The target is a carrier domain-containing protein from Alphaproteobacteria.

Target sequence: MTDLTEWACTFVEQIDPSFSVLGKEARLGENLFTSGRLDSMALMNLLLEAEAQFGFTFTPEAFQDRRLQTIRGLAEVVENLKSVA

Starting minibinder sequence: SRRRRRLELAEELAEAAEEIAGGTVSRRQKRRLISFLRRLLKSAKDPEIRSIIEEYLELFAAAA

Structure prediction before any mutation:
């Protein structure tokens, strides 16, 4: 959980270094898509790499979950997937 | 070591994401994304979800 959020923050910072200016809670809560930090391709790549890094598998329902657009929401979705899988 | 290895992997993944966002997607990363989406499509039953996945597949094919 904590490792995933730290990893995701690093992913976003590499794309947009200004992300590191945000405080910790603001980073976790920012909508990465509507803020413009990630486009659709970058978001898809983050999801694919999260599967590889943390050993879970997205379902189609989880894939379209709007919570994936924030790092906090991503962590919630992944935690749910790991507990069912 | 474990922390350092995770940072190295994160850096590689972020570089690949920048290539995709900039329209210079590597052939390897593109194949990985297409395979990911095709896997999701195979298990998707909801027509709305299937349509979303198909739109992403078309987007990535157009980036070829």
């Amino acid at each position: 959980m904590t490792d995933l959020t730290e990893w995701a923050c690093t992913f976003v910072e590499q794309i947009d270094p200004s992300f590191s200016v945000l405080g910790k809670e603001a980073r976790l809560g920012e909508n990465l898509f509507t803020s413009g930090r990630l486009d659709s391709m970058a978001l898809m790549n983050l999801l694919l790499e999260a599967e590889a890094q943390f050993g879970f598998t997205f379902t189609p329902e989880a894939f379209q979950d709007r919570r994936l657009q924030t790092i906090r929401g991503l962590a919630e979705v992944v935690e749910n997937l790991k507990s069912v899988a | 070591s474990r922390r350092r290895r995770r940072l190295e992997l994160a850096e590689e993944l972020a570089e690949a994401a920048e290539e995709i966002a900039g329209g210079t997607v590597s052939r390897r990363q593109k194949r990985r994304l297409i395979s990911f989406l095709r896997r999701l499509l195979k298990s998707a039953k909801d027509p709305e979800i299937r349509s979303i996945i198909e739109e992403y597949l078309e987007l990535f094919a157009a980036a070829a």

All structures and binding outcomes here come from computed models of the complex, not from measurements.

## Mutant 1

Q: Binder Q29 hydrogen-bonds to target N45, binder L59 grazes target S40, and binder L9 has no stable contact. Are L9N, Q29M and L59R together predicted to be beneficial, detrimental or neutral?

A: Detrimental, so the starting design remains the running best. The mutant has no reliable placement on the target. Methionine cannot replace glutamine's hydrogen bond, but any of the three mutations could be responsible.

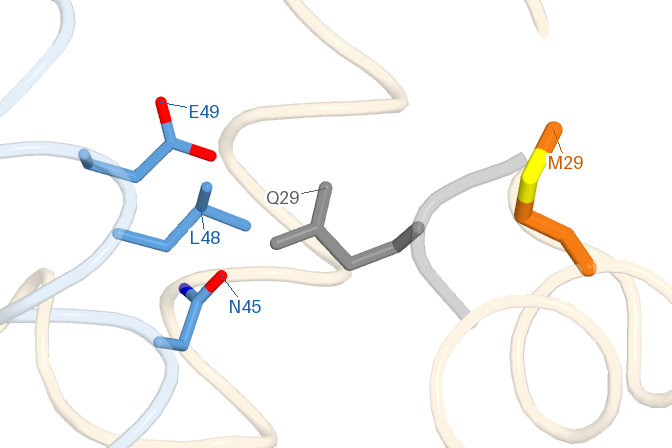
Q29M near target N45, L48 and E49, with the old side chain gray, the new one orange and target residues blue. Here and below, any dashes link polar atoms that lie close in one sampled model; the text counts only contacts that most of the models share.

## Mutant 2

Q: Binder E19, in helix 2, makes no lasting contact. Compared with the running best, does E19L improve predicted binding?

A: Yes, and it becomes the running best. L19 rests against target D39 and M41, while binder E12 gains a salt bridge to target R66. Leucine probably helps by covering the methionine and removing a negative charge near the aspartate.

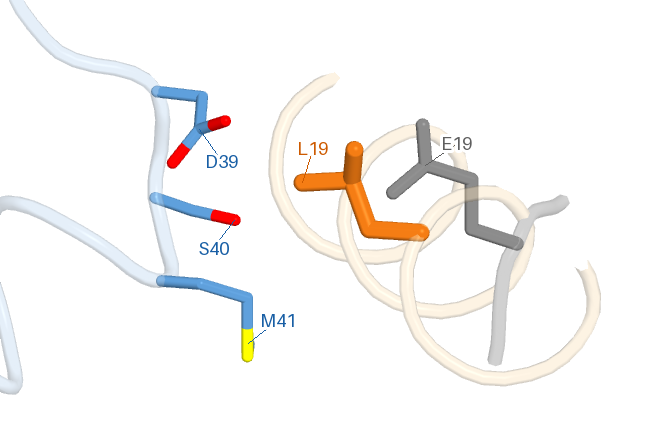
E19L beside target D39, S40 and M41.

## Mutant 3

Q: S1, at the binder's tip, has no regular target partner. What does S1N do to predicted affinity?

A: It lowers it sharply, and serine stays. The model no longer settles on a binding arrangement, which the contacts do not explain.

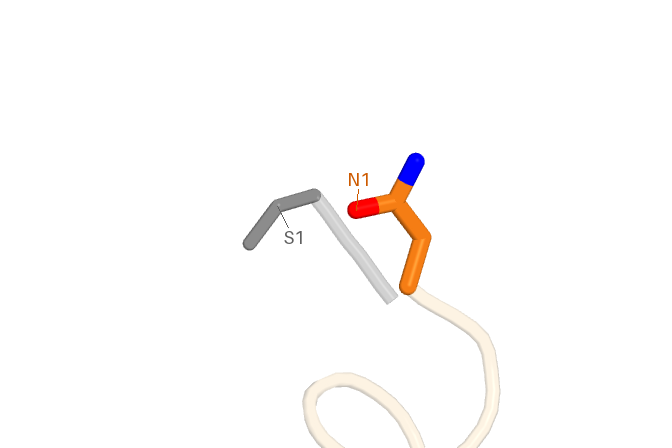
S1N, with no target residue close enough to draw.

## Mutant 4

Q: Binder E12 touches target F33 and pairs with R66, binder Q29 hydrogen-bonds to target N45, and binder Y56 meets target M44. After E12L, Q29N and Y56F, does predicted binding go down?

A: Yes, and the set is dropped. L12 contacts target F33 and S40 but cannot form the salt bridge, the shorter N29 only brushes target M41 and N45, and F56 has no stable contact. The lost polar bonds may matter, though no mutation is tested alone.

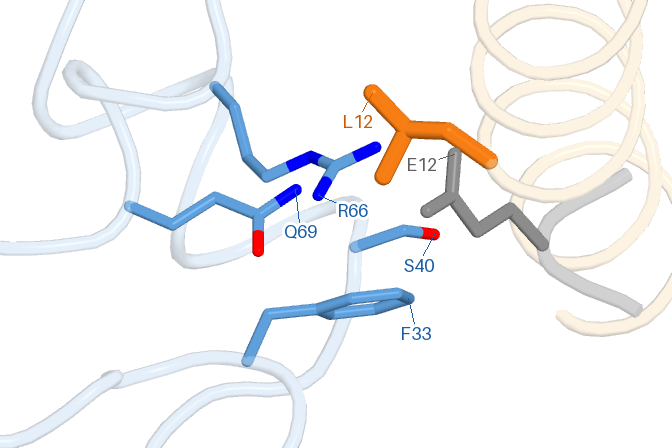
E12L among target F33, S40, R66 and Q69.

## Mutant 5

Q: Binder E8, in helix 2, forms a salt bridge with target R66. Does E8L make a weaker binder in the model?

A: Yes, weaker, so E8 stays. L8 lies against target Q64, D65 and R66, but the bridges from binder E8 and E12 both disappear. The new packing apparently fails to repay that loss.

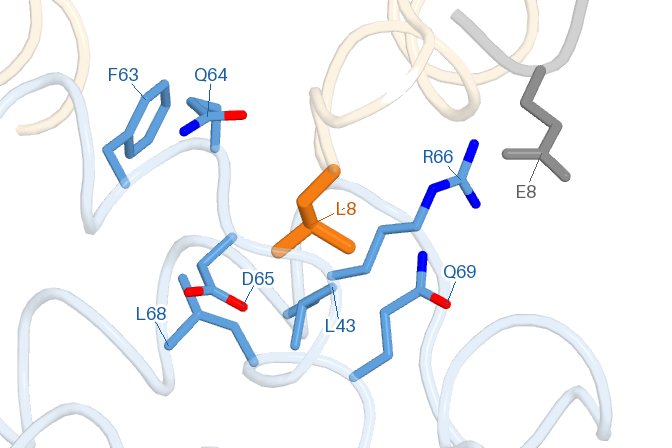
E8L near target Q64, D65 and R66.

## Mutant 6

Q: Binder R5 sits near the like-charged target R66, and binder E15 touches target F33 and D39 and hydrogen-bonds to the S40 backbone. Binder Q29 and I53 meet target N45 and F63, respectively. Do R5D, E15T, Q29S and I53V leave predicted affinity intact?

A: No, it drops steeply, and none is kept. No dependable complex emerges. Shortening three contacting side chains may outweigh any relief of charge repulsion.

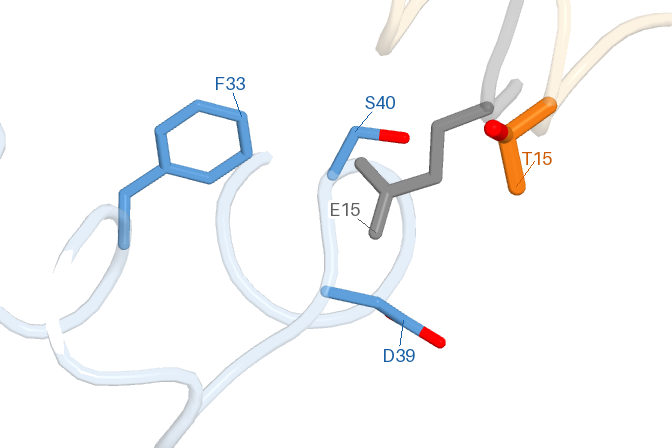
E15T beside target F33, D39 and S40.

## Mutant 7

Q: Binder I49, in helix 4, lies against target P60, E61 and Q64. Which label fits the prediction for I49Y: beneficial, detrimental or neutral?

A: Strongly detrimental, leaving the running best unchanged. The model cannot place this mutant with confidence. The larger ring may be hard to accommodate in this particular sequence.

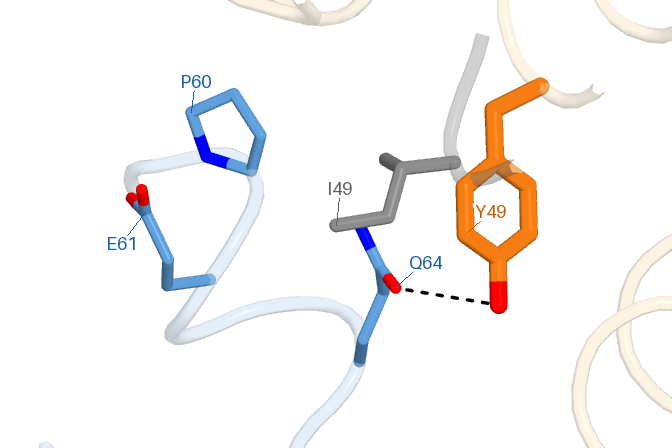
I49Y near target P60, E61 and Q64.

## Mutant 8

Q: Binder E8 pairs with target R66. In helix 3, binder Q29 bonds to target N45, binder L33 touches target M44, and binder F36 meets target L48, E51 and F63. Do E8L, Q29E, L33V and F36L improve modelled binding over the running best?

A: No, it declines, and the set is discarded. The binder shifts, with L8 reaching target Q64, R66 and Q69 and E29 keeping the hydrogen bond. V33 touches target M41 and M44, while L36 retains target L48 and F63 but loses E51. Smaller side chains may seat helix 3 less well, although the lost salt bridges to target R66 could also be the cause.

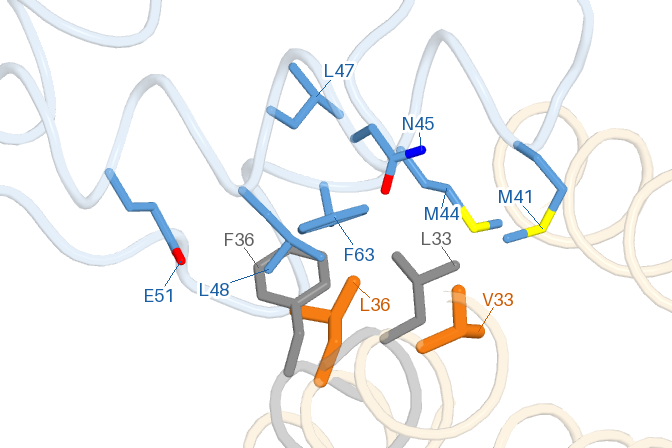
F36L and L33V facing target M41, M44, L48 and F63.

## Mutant 9

Q: Binder E12 contacts target F33 and R66, binder L19 covers target D39 and M41, and binder Q29 bonds to target N45. Binder L40 nestles among target F58, T59, P60 and F63. What do E12F, L19Y, Q29Y and L40S do to computed affinity?

A: They lower it greatly and are not kept. No convincing bound structure results. Three new rings could crowd the interface while serine gives up hydrophobic packing, but these effects cannot be separated.

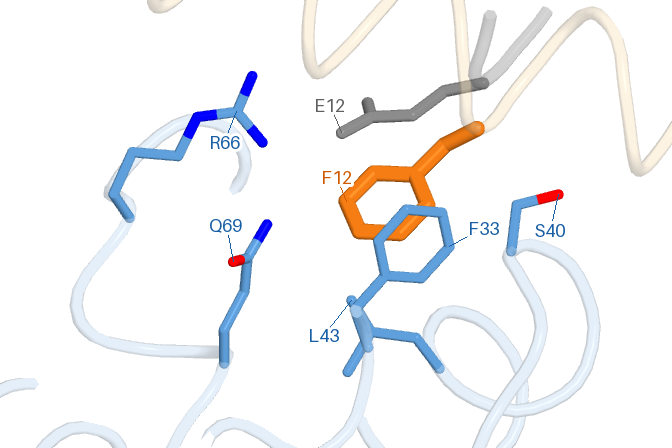
E12F among target F33, S40, L43 and R66.

## Mutant 10

Q: Binder A16, in helix 2, only skims target S40 and M41. Binder E12 meets target F33 and R66, binder Q29 meets target N45, and binder I49 meets target P60, E61 and Q64. After E12I, A16I, Q29E and I49Y, does predicted binding fall?

A: No, it rises instead, and all four enter the running best. I16 packs against target S40, M41 and M44, and I12 against target F33. E29 keeps the bond to target N45 and touches M41, while Y49 lies on target P60 and Q64.

Filling the space beside the two methionines is a plausible gain, though no single mutation can take the credit. I49Y does badly alone, so its effect evidently depends on its company.

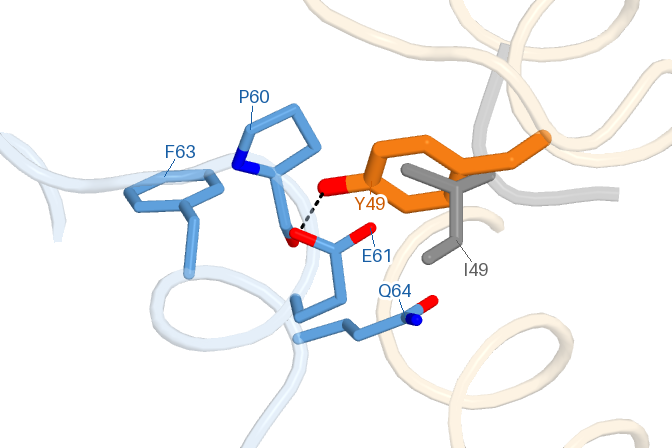
I49Y beside target P60, E61, F63 and Q64.

## Mutant 11

Q: Binder E8 now has no persistent target contact. Does E8L weaken predicted binding in this setting?

A: No, it strengthens it and is carried forward. L8 fits against target R66, L68 and Q69, and binder E11 forms a salt bridge to that arginine. Unlike in mutant 5, E8 has no bridge to lose, so the added packing probably comes at little cost.

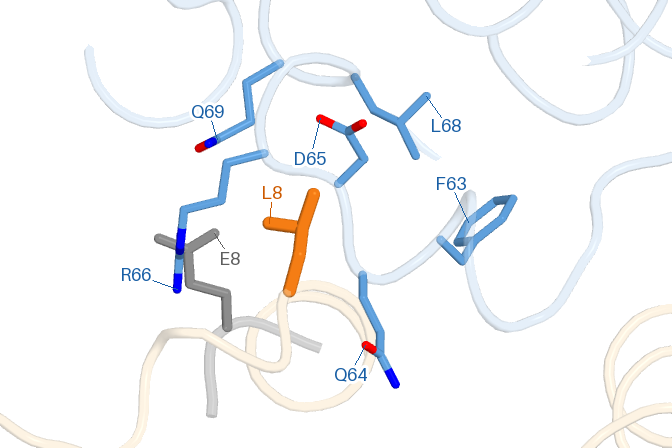
E8L near target R66, L68 and Q69.

## Mutant 12

Q: Binder L7, in a loop, touches target Q64. Binder E15 touches target F33 and hydrogen-bonds to S40, while binder K30 has no steady partner. Is computed affinity intact after L7F, E15G and K30R?

A: It actually increases, and all three join the running best. F7 stays on target Q64, G15 scarcely reaches target S40, and R30 remains unengaged. Binder I12 gains contacts with target S40 and M44, perhaps because helix 2 sits more snugly, but the individual contributions are unknown.

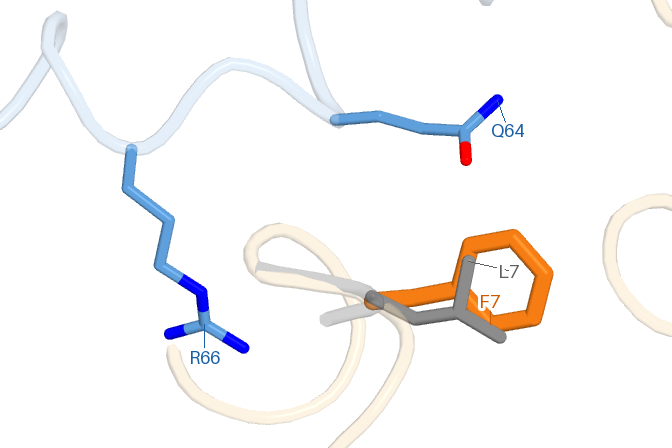
L7F beside target Q64 and R66.

## Mutant 13

Q: Binder A44, in the loop after helix 3, touches target P60. Is A44F expected to be beneficial, detrimental or neutral?

A: Highly detrimental, so alanine stays. F44 still touches target P60, but binder S43 loses that proline and binder L8 loses target R66. The bulky ring probably nudges the binder out of position.

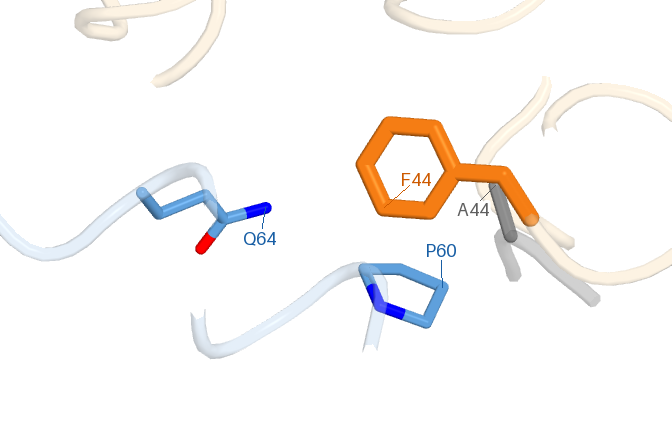
A44F near target P60 and Q64.

## Mutant 14

Q: Binder L8 contacts target R66, L68 and Q69, and binder I12 contacts target F33, S40, L43 and M44. Binder L19 covers target D39 and M41, and binder R39 forms a salt bridge with target E51. Do L8Y, I12E, L19H and R39Y improve on the running best's predicted binding?

A: No, it declines severely, and none is retained. Y8 hydrogen-bonds to the backbone of target F63 and D65, and H19 keeps leucine's partners. E12 bonds to target Q69 but loses S40, L43 and M44, while Y39 trades the salt bridge for contact with target T57. Binder E11 also loses its bridge. The new hydrogen bonds seem unable to offset the lost packing and charge pairs.

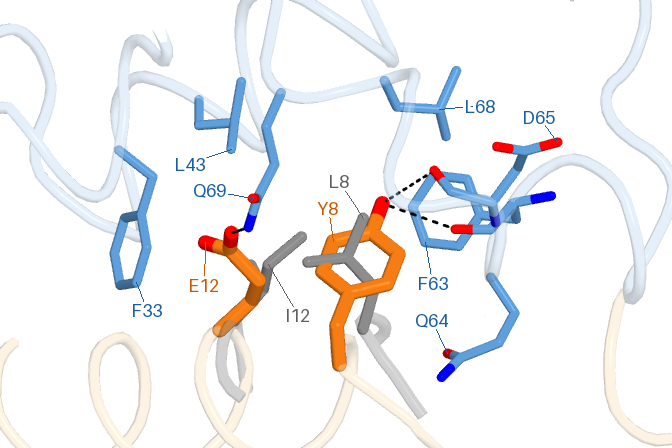
L8Y and I12E among target F33, L43, F63, D65 and Q69.

## Mutant 15

Q: Binder E58, in helix 4, has no consistent target contact. What does E58R do to modelled affinity?

A: It leaves it about the same, and the running best stands. R58 finds no partner either, which probably explains why reversing the charge matters little.

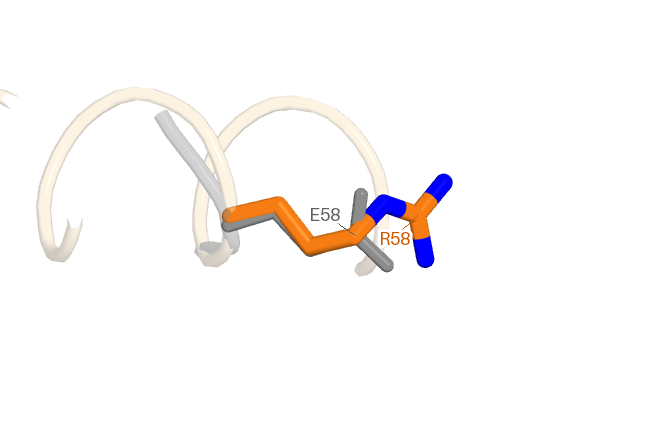
E58R, with no target residue near enough to show.

## Mutant 16

Q: Binder E54, also in helix 4, lacks a stable target partner. After E54R, does predicted binding go down?

A: No, it stays roughly level, and the mutation is not adopted. R54 also makes no lasting contact, suggesting that this position lies outside the interface.

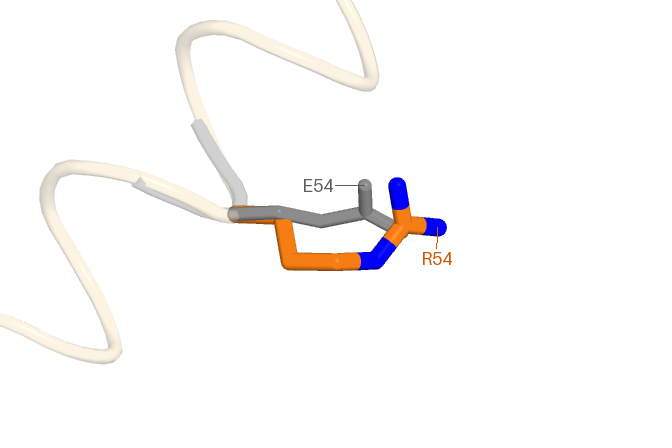
E54R, with no target residue within drawing range.

## What the predictions favor

The overall best is mutant 12, which carries L7F, E8L, E12I, E15G, A16I, E19L, Q29E, K30R and I49Y. Its interface is confidently modelled, and it is predicted to bind far better than the start.

Final sequence: SRRRRRFLLAEILAGIAELIAGGTVSRRERRRLISFLRRLLKSAKDPEYRSIIEEYLELFAAAA

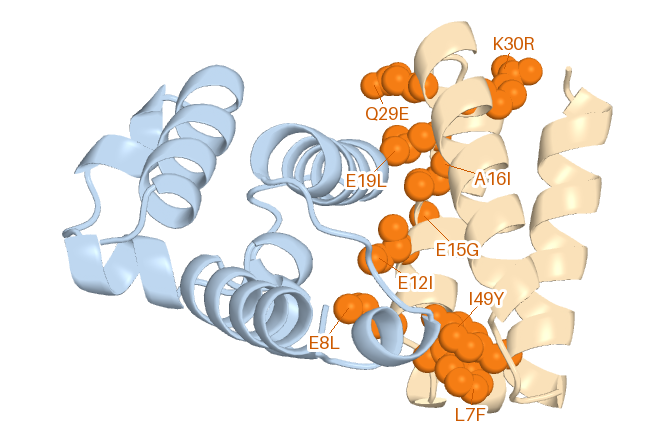
The final complex, with the target pale blue, the binder pale orange and side chains that differ from the start as orange spheres.

The predictions favor an aliphatic face on binder helix 2. L8 lies against target R66, L68 and Q69, while binder I12, I16 and L19 cover the patch around target F33, M41, L43 and M44. Of these four, only the leucines are supported by single mutations.

On helix 3, hydrophobic L33, F36 and L40 cover target M44, L48, F63 and P60, and binder F7 and Y49 lay rings against target Q64. Complementary polar groups border this packing: binder E11, R32 and R39 pair with target R66, E49 and E51, respectively, and binder E29 hydrogen-bonds to target N45.

The models argue against bulk at binder position 44, the unexplained S1N, and leaving target R66 without an acidic partner. Less certainly, since the evidence comes from combined mutations, they disfavor shrinking helix 3's hydrophobic side chains or returning a charge to binder position 12.